# Substitutions in a nanobody against an FCP1 homology domain-containing protein

The target is an FCP1 homology domain-containing protein from Bacteroidota, possibly a single domain of it.

Target sequence: MLIFLDIDGVLVPAKSWQRPEILKDGFPAFSPGAVKALNQILKGDVRVVLTTSHKAHHSIVEWKNIFKERGLDITSLLTLPDNIANLNRKDEIVNWKKTNDVSEKILIIDDDKSLHELPAFLKDKWLETSSHIGLTNSHLHKMESILELQSDLTQ

Starting nanobody, numbered sequentially along the chain: QVQLVESGGGLVQAGGSLRLSCAASGSTFSTAAMGWYRQAPGKQRELVATIDSKLDTLYADSVKGRFTISRDNAKNTVYLQMNSLKPEDTAVYYCRHSDWDGGRFNMYWGQGTQVTVSS

Predicted complex (target, then binder):
Amino acid sequence: MLIFLDIDGVLVPAKSWQRPEILKDGFPAFSPGAVKALNQILKGDVRVVLTTSHKAHHSIVEWKNIFKERGLDITSLLTLPDNIANLNRKDEIVNWKKTNDVSEKILIIDDDKSLHELPAFLKDKWLETSSHIGLTNSHLHKMESILELQSDLTQ
Amino acid sequence: QVQLVESGGGLVQAGGSLRLSCAASGSTFSTAAMGWYRQAPGKQRELVATIDSKLDTLYADSVKGRFTISRDNAKNTVYLQMNSLKPEDTAVYYCRHSDWDGGRFNMYWGQGTQVTVSS
């Protein structure tokens, strides 16, 4: 399975009046509900591709440590390239998919509204989060449904 | 926008001491988490020490007991006291600032200061 994973508006709720604590490593705490939901689907062979606007601030090793300190053990972690061209999120994901071979099931977890313009074959793989709530455990059945639909179609 | 200026780097003999400073401007300093990172030639950048707004600290195992991070919120400055320096401590040392600005989490890096420890 390959997961395109955002942080802001997914793991770290945006525009909240109760901002997450900044932990000792200098990055915000993750929502407990998001951590719980992700741990249910991070079983087996999972590649994670970070889409976050923060991606250039840390190395892959530093990102793995940030996730591990928050209860997420990610063994295969990548990031999108630096967004030098100021592409929207949709174009960043589409461009990455054009240049990278993906044979596994895809899940996109992101709050970015540009993803409404995804090609149909990627749009059906998108779990839209509310920016101010983020990912919750109530999304678990929808994430599982998105993945199960790809089993029947081999896509 | 936050600007960070590191100082206090230089050449020192093994067993010696240096004190790095990082002056911050352009934001509220007292709420920020501050940190020191280093990058040796051909290596990935690594965490050295961090200090949050509650004065809680984190150190890399390789520097524990030798390095001390501190902050002076009145001067908008974070410090790294480096004692018992080893040749392995030779690197460019970077200051990092992270905080909330409105509803957005931001991270800023300084340009770095060179530390060279000779045997």
């Amino acid at each position: 399975m390959l997961i395109f994973l955002d942080i802001d508006g997914v793991l770290v709720p945006a525009k909240s009046w109760q901002r997450p604590e900044i932990l000792k490593d200098g990055f915000p705490a993750f929502s407990p509900g998001a951590v719980k939901a992700l741990n249910q689907i991070l079983k087996g062979d999972v590649r994670v591709v970070l889409t976050t606007s923060h991606k250039a601030h840390h190395s892959i090793v530093e990102w793995k440590n940030i996730f591990k300190e928050r209860g997420l053990d990610i063994t295969s972690l990548l990031t999108l390239p630096d967004n030098i061209a100021n592409l929207n999120r949709k174009d960043e994901i589409v461009n990455w998919k054009k240049t990278n071979d993906v044979s596994e099931k895809i899940l996109i977890i992101d709050d970015d509204k540009s993803l409404h313009e995804l090609p149909a074959f990627l749009k059906d793989k998108w779990l839209e989060t509310s920016s101010h709530i983020g990912l919750t455990n109530s999304h678990l059945h929808k994430m599982e449904s998105i993945l199960e639909l790809q089993s029947d179609l081999t896509q | 926008q936050v600007q960070l200026v590191e100082s206090g780097g230089g050449l020192v003999q093994a067993g010696g001491s240096l004190r790095l400073s990082c002056a911050a401007s352009g934001s509220t300093f007292s709420t920020a988490a501050m940190g020191w990172y280093r990058q040796a030639p051909g290596k990935q950048r690594e965490l050295v020490a961090t200090i949050d707004s509650k004065l809680d600290t984190l150190y890399a195992d390789s520097v524990k007991g030798r390095f001390t991070i501190s902050r002076d919120n009145a001067k908008n400055t974070v410090y790294l006291q480096m004692n018992s320096l080893k040749p392995e401590d030779t690197a460019v040392y970077y200051c990092r600032h992270s905080d909330w600005d409105g509803g957005r989490f931001n991270m800023y890096w300084g340009q770095g200061t060179q530390v060279t420890v000779s045997s």

All structures and binding outcomes here are computational predictions, and none has been measured.

## Round 1: T to I at position 50

In CDR2, the binder's T50 hydrogen-bonds to the backbone of target K24. Changing it to I brings a large predicted loss, so the starting design remains the parent. The variant has no reliable binding pose. Isoleucine is branched like threonine but lacks its hydroxyl, which probably anchors this part of the binder.

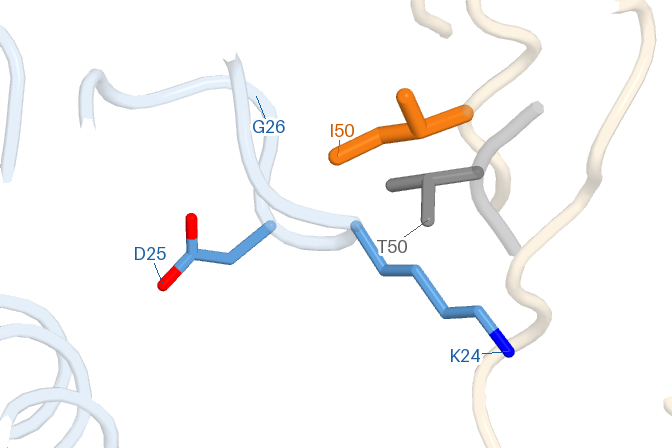
T to I at position 50 beside target K24, D25 and G26, with the old side chain gray, the new one orange and target residues blue. In every panel, a dashed line is a polar contact in that particular model; a bond that most other predictions lack is treated as absent in the text.

## Round 2: D to S at position 52

D52, also in the binder's CDR2, only grazes target K24. The S variant is superior by the score and becomes the parent. Serine grazes K24 too, so the contacts do not explain the gain. Removing a negative charge may help near the target's acidic E21 and D25.

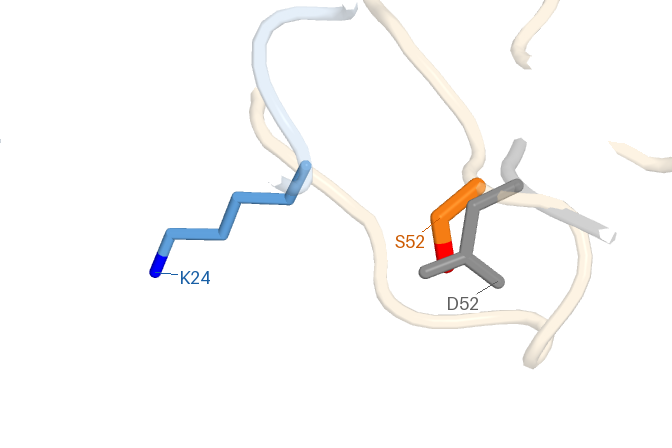
D to S at position 52, with target K24.

## Round 3: D to E at position 99, G to S at position 103

Both binder residues lie at the edge of the interface in CDR3, D99 brushing target I22 and G103 brushing target R19. The pair is far inferior by the score and is dropped. No dependable pose emerges. Glycine permits backbone shapes that serine adopts less readily, but this round cannot separate the two substitutions.

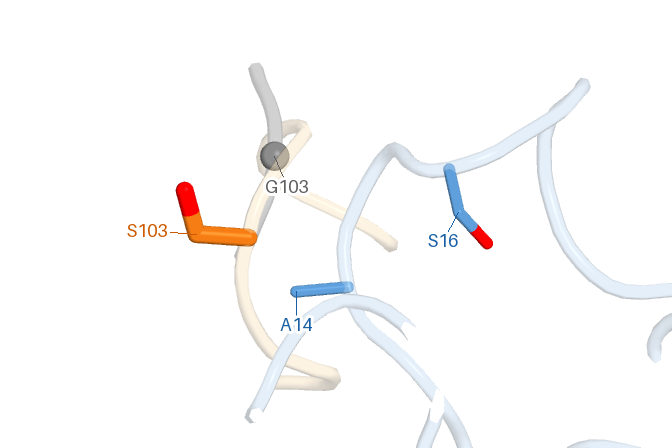
G to S at position 103, with target A14 and S16.

## Round 4: T to D at position 31

The binder's T31, in CDR1, has no consistent contact with the target. Substituting D gives a predicted loss, and the parent stays. D31 finds no partner either. Elsewhere, binder F105 gains contact with target H54, but binder W100 loses its hydrogen bond to the target's P20 backbone and its packing against I22 and P28. Any harm is probably indirect.

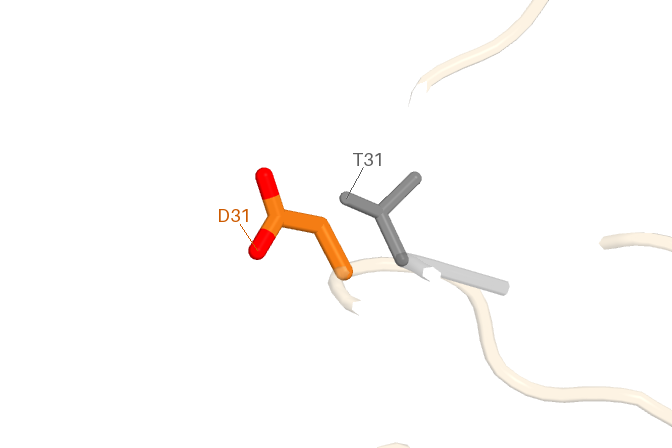
T to D at position 31, with no target residue close enough to draw.

## Round 5: W to Y at position 100, G to S at position 102

In CDR3, binder W100 lies against target V12, R19, P20, I22 and P28 and hydrogen-bonds to the P20 backbone. The backbone of binder G102 bonds to target R19. Replacing both causes a large predicted loss, and neither change is kept. The modelled complex becomes unreliable. Tyrosine may cover too little of this largely nonpolar patch, or serine may distort the loop.

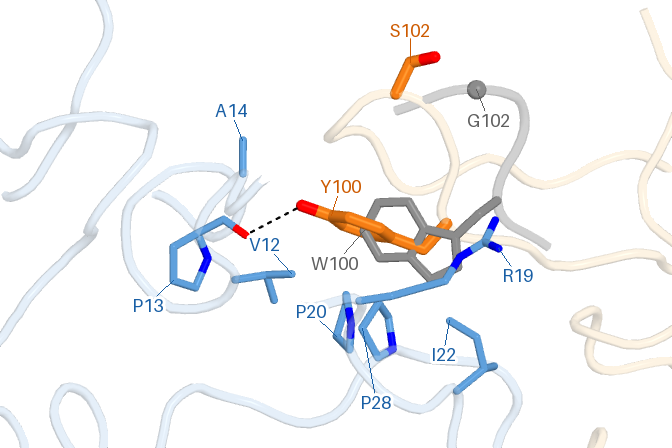
W to Y at position 100 and G to S at position 102, with target V12, P13, A14, R19, P20, I22 and P28.

## Round 6: T to D at position 31, M to E at position 107

Binder T31 still has no regular partner, while M107 in CDR3 rests against target F27, H54 and H57. Together the substitutions give a predicted gain, and both enter the parent.

D31 remains unengaged, but E107 hydrogen-bonds to target H54 and H58 and packs against H58. Binder R96 gains contacts with target G26 and F27, although binder W100 and L47 lose some of theirs. Since D31 alone was unfavorable on the same parent, the credit points to E107. Its carboxylate can accept hydrogen bonds from histidines, which methionine does poorly.

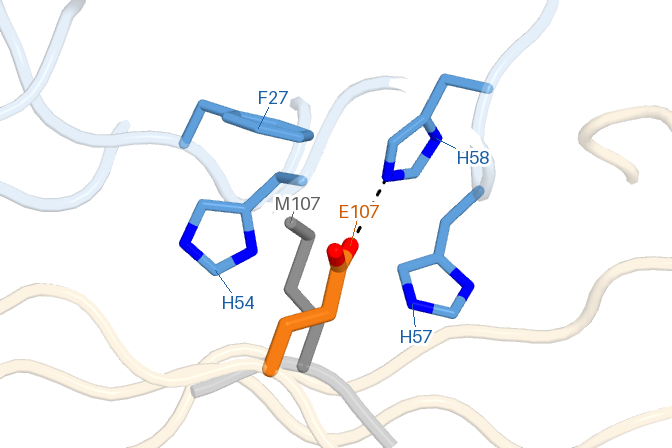
M to E at position 107, with target F27, H54, H57 and H58.

## Round 7: R to Y at position 96

At the base of CDR3, binder R96 hydrogen-bonds to the backbone of target G26 and packs against G26, F27 and H58. With Y here the design is superior by the score, and it is carried forward.

Y96 keeps the backbone bond without that packing. In the binder's framework, Y37 now bonds to target H58 and L47 engages target E62, while binder F105 and W109 each give up a contact. Tyrosine may help by seating the framework better against the target.

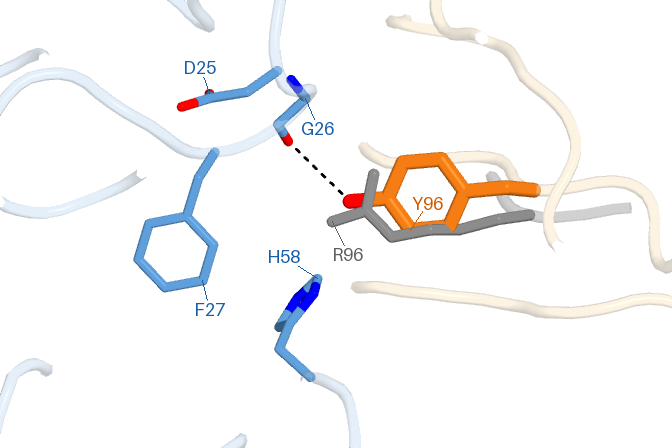
R to Y at position 96, with target D25, G26, F27 and H58.

## Round 8: F to Y at position 105, E to F at position 107

In CDR3, binder F105 nestles among target I22, G26, F27, P28 and H54. Binder E107 now hydrogen-bonds to target H54, H57 and H58 and packs against F27, H57 and H58. A large predicted loss follows the double substitution, which is discarded. No pose can be assigned with confidence. F107 cannot supply glutamate's hydrogen bonds, and the hydroxyl of Y105 may crowd its site, so either could be responsible.

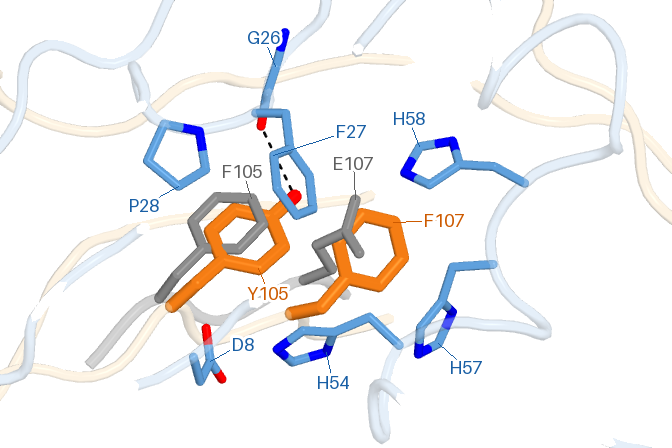
F to Y at position 105 and E to F at position 107, with target D8, G26, F27, P28, H54, H57 and H58.

## Round 9: D to V at position 99

Binder D99 makes only glancing contact with target I22. With V, predicted binding is essentially unchanged, and the parent is retained. Valine stays just as peripheral, suggesting that the charge is dispensable. Binder W100 recovers its bond to target P20 and its packing against I22 and P28, while binder F105 leaves target G26. Extra contacts need not mean a better design.

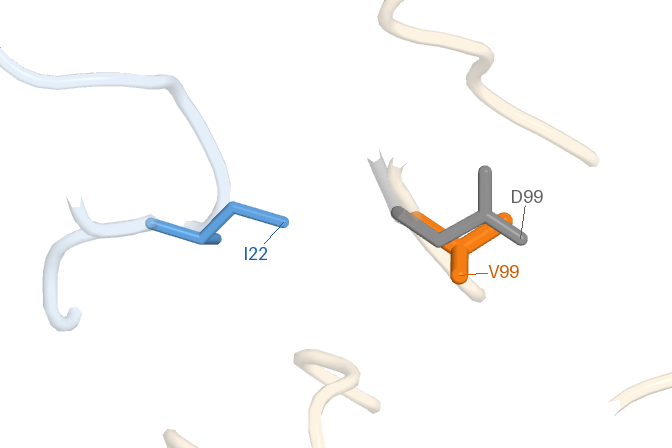
D to V at position 99, with target I22.

## Round 10: D to E at position 99

The same binder aspartate, at the margin of target I22, is lengthened to E. The score is about level, so D99 stays. E99 also just brushes I22, and binder W100 and F105 respond as in round 9. This tolerance makes S103 the likelier cause of the loss in round 3, although the parent has since changed.

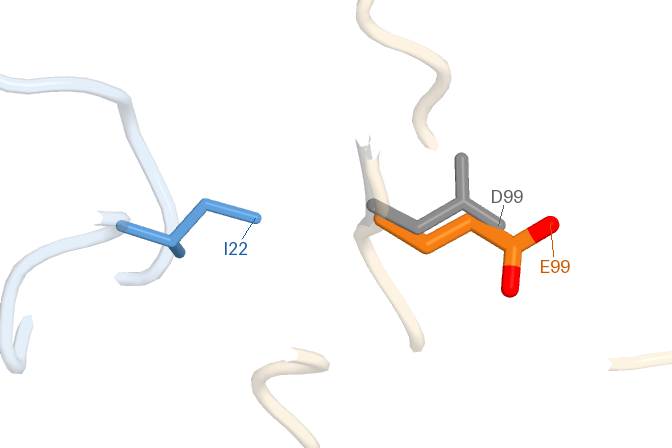
D to E at position 99, with target I22.

## Round 11: D to L at position 31, T to I at position 57

In the current parent, binder D31 forms a salt bridge with target R19, and T57 in CDR2 skims target K24. The pair yields no clear predicted gain or loss and is not adopted. L31 only grazes R19, and I57 remains marginal to K24. The salt bridge seems to contribute little, unless I57 compensates for its removal.

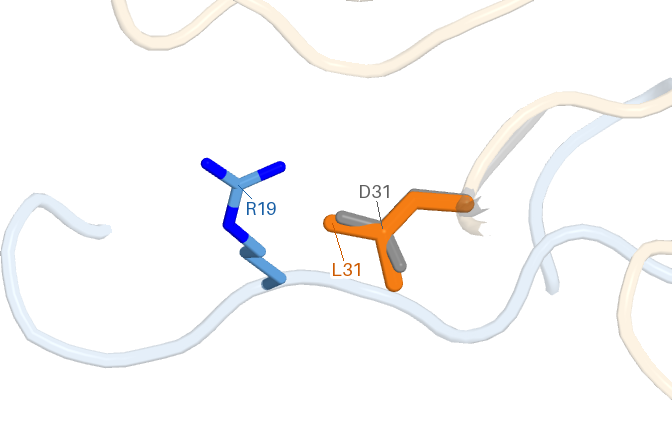
D to L at position 31, with target R19.

## Round 12: Y to N at position 96, G to S at position 103

Binder Y96 bonds to the backbone of target G26, while G103 lightly touches target A14 and K15. This variant is far inferior by the score, and the parent stands.

N96 has no lasting target contact, and S103 only brushes A14. The binder shifts, breaking its D31 bridge to target R19 and its Y37 bond to target H58, while its R45 pairs with target E62. Asparagine may be too short to reach G26, but S103 is also suspect.

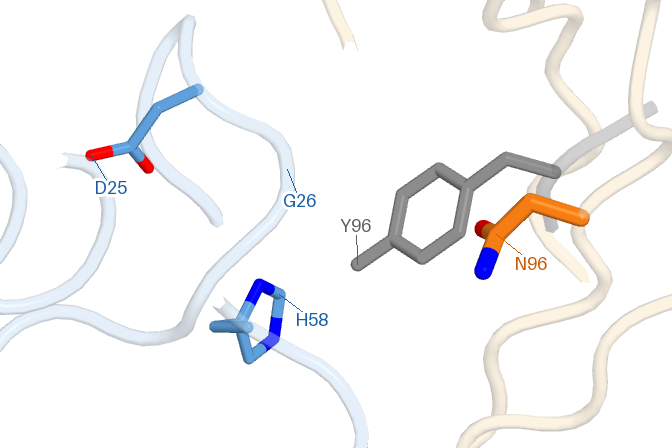
Y to N at position 96, with target D25, G26 and H58.

## Round 13: A to Q at position 33, Y to H at position 96

Binder A33, in CDR1, lies at the fringe of target I22 and G26, and Y96 holds its bond to G26. The predicted loss from changing both is large, so neither is retained.

H96 touches G26 without the hydrogen bond, and Q33 just reaches I22. The pose moves again, with binder Y37 leaving target H58 for D25 and G26. A shorter ring may not replace tyrosine, though the bulkier Q33 could also displace the binder.

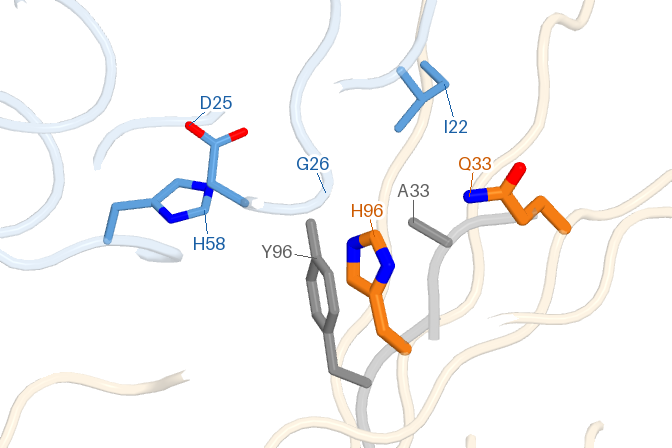
Y to H at position 96 and A to Q at position 33, with target I22, D25, G26 and H58.

## Round 14: D to S at position 56

In the parent's CDR2, D56 has only slight contact with target K24. Serine leaves the score much the same, and D56 is kept. S56 is equally peripheral, and binder L47 stops packing against target E62. Despite the nearby lysine, the negative charge appears unnecessary.

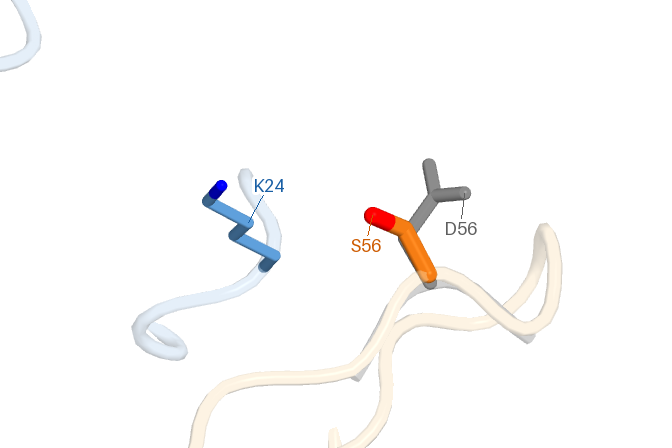
D to S at position 56, with target K24.

## Round 15: D to Y at position 56

Binder D56, at the edge of target K24, is next replaced by a large aromatic residue. The predicted outcome is a tie, leaving the parent in place. Y56 scarcely meets K24, and binder L47 again loses its packing against target E62. Tolerance of both S and Y suggests a position facing mostly solvent.

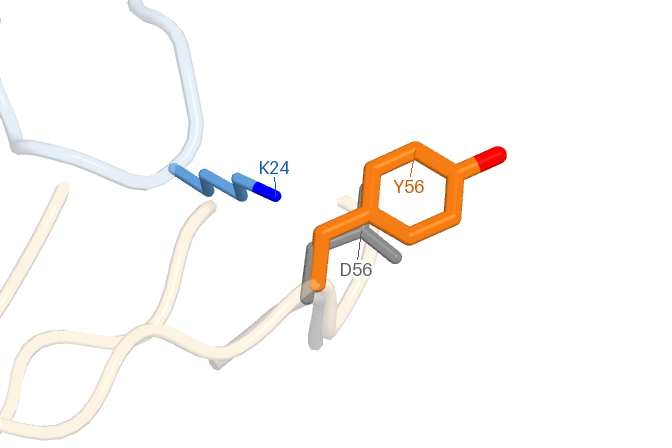
D to Y at position 56, with target K24.

## Round 16: E to L at position 107

Binder E107 touches target F27 and bonds to the target's H54, H57 and H58. Leucine produces a large predicted loss and is rejected. L107 packs only against H57, and binder Q44, L47 and F105 lose contacts too. This single substitution supports the reading of rounds 6 and 8: the histidine cluster seems to prefer a hydrogen-bond acceptor to nonpolar M, F or L.

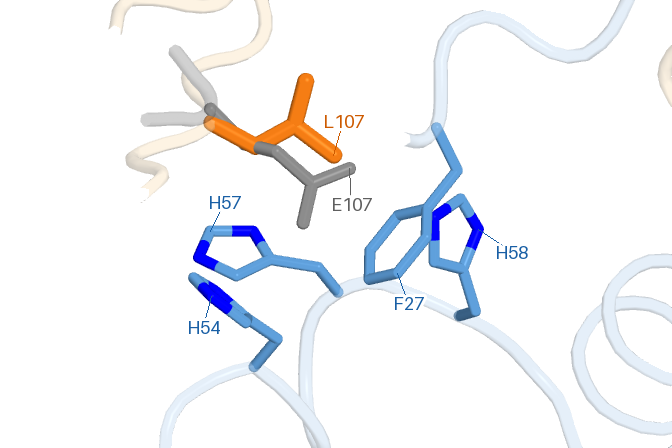
E to L at position 107, with target F27, H54, H57 and H58.

## Round 17: S to D at position 52, Y to R at position 96

Binder S52 skirts target I22, L23 and K24, and Y96 bonds to target G26. Restoring both starting residues makes the design far inferior by the score, so S52 and Y96 remain.

D52 has no steady contact. R96 bonds to and packs against G26, yet the pose shifts and binder Y37 loses target H58. The result agrees with rounds 2 and 7 and suggests that the G26 bond alone does not secure the parent's pose.

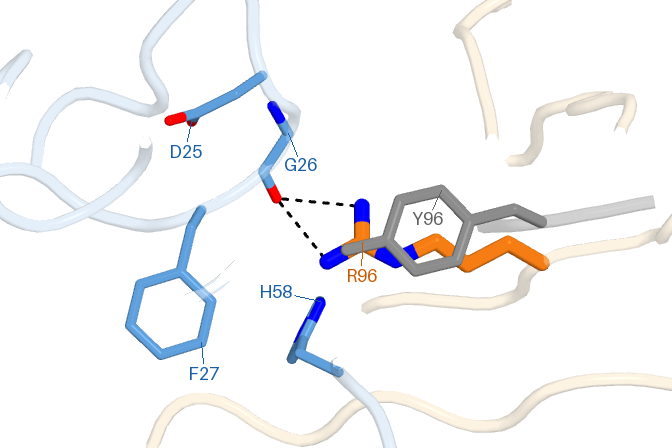
Y to R at position 96, with target D25, G26, F27 and H58.

## The final design

The best design is the parent established in round 7. It carries T to D at position 31, D to S at position 52, R to Y at position 96 and M to E at position 107. It shows a large predicted gain over the start, with a confidently modelled interface.

Final sequence: QVQLVESGGGLVQAGGSLRLSCAASGSTFSDAAMGWYRQAPGKQRELVATISSKLDTLYADSVKGRFTISRDNAKNTVYLQMNSLKPEDTAVYYCYHSDWDGGRFNEYWGQGTQVTVSS

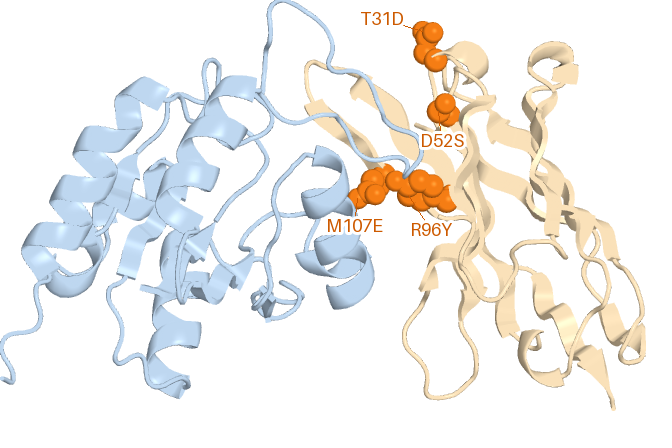
The final complex, with the target pale blue, the binder pale orange and side chains that differ from the start as orange spheres.

## What this target wants from a binder

The predictions favor glutamate at binder position 107, accepting hydrogen bonds from target H54, H57 and H58. They also favor polar partners for the backbone of the target loop from K24 to G26, supplied by binder T50, Y96 and S98. At position 96, tyrosine appears best at supporting the pose in which binder Y37 reaches target H58. At position 52, small neutral serine is preferred to aspartate.

Binder W100 covers target V12, R19 and P20, while binder F105 covers target I22, F27 and P28. These aromatics and the glycines at binder positions 102 and 103 seem worth keeping, although each was changed only as part of a pair. Binder positions 56 and 99 tolerate varied side chains, and the salt bridge from binder D31 appears optional.

The clearest things to avoid, by these predictions, are nonpolar replacements for binder T50 or E107, which remove hydrogen bonds the interface seems to depend on.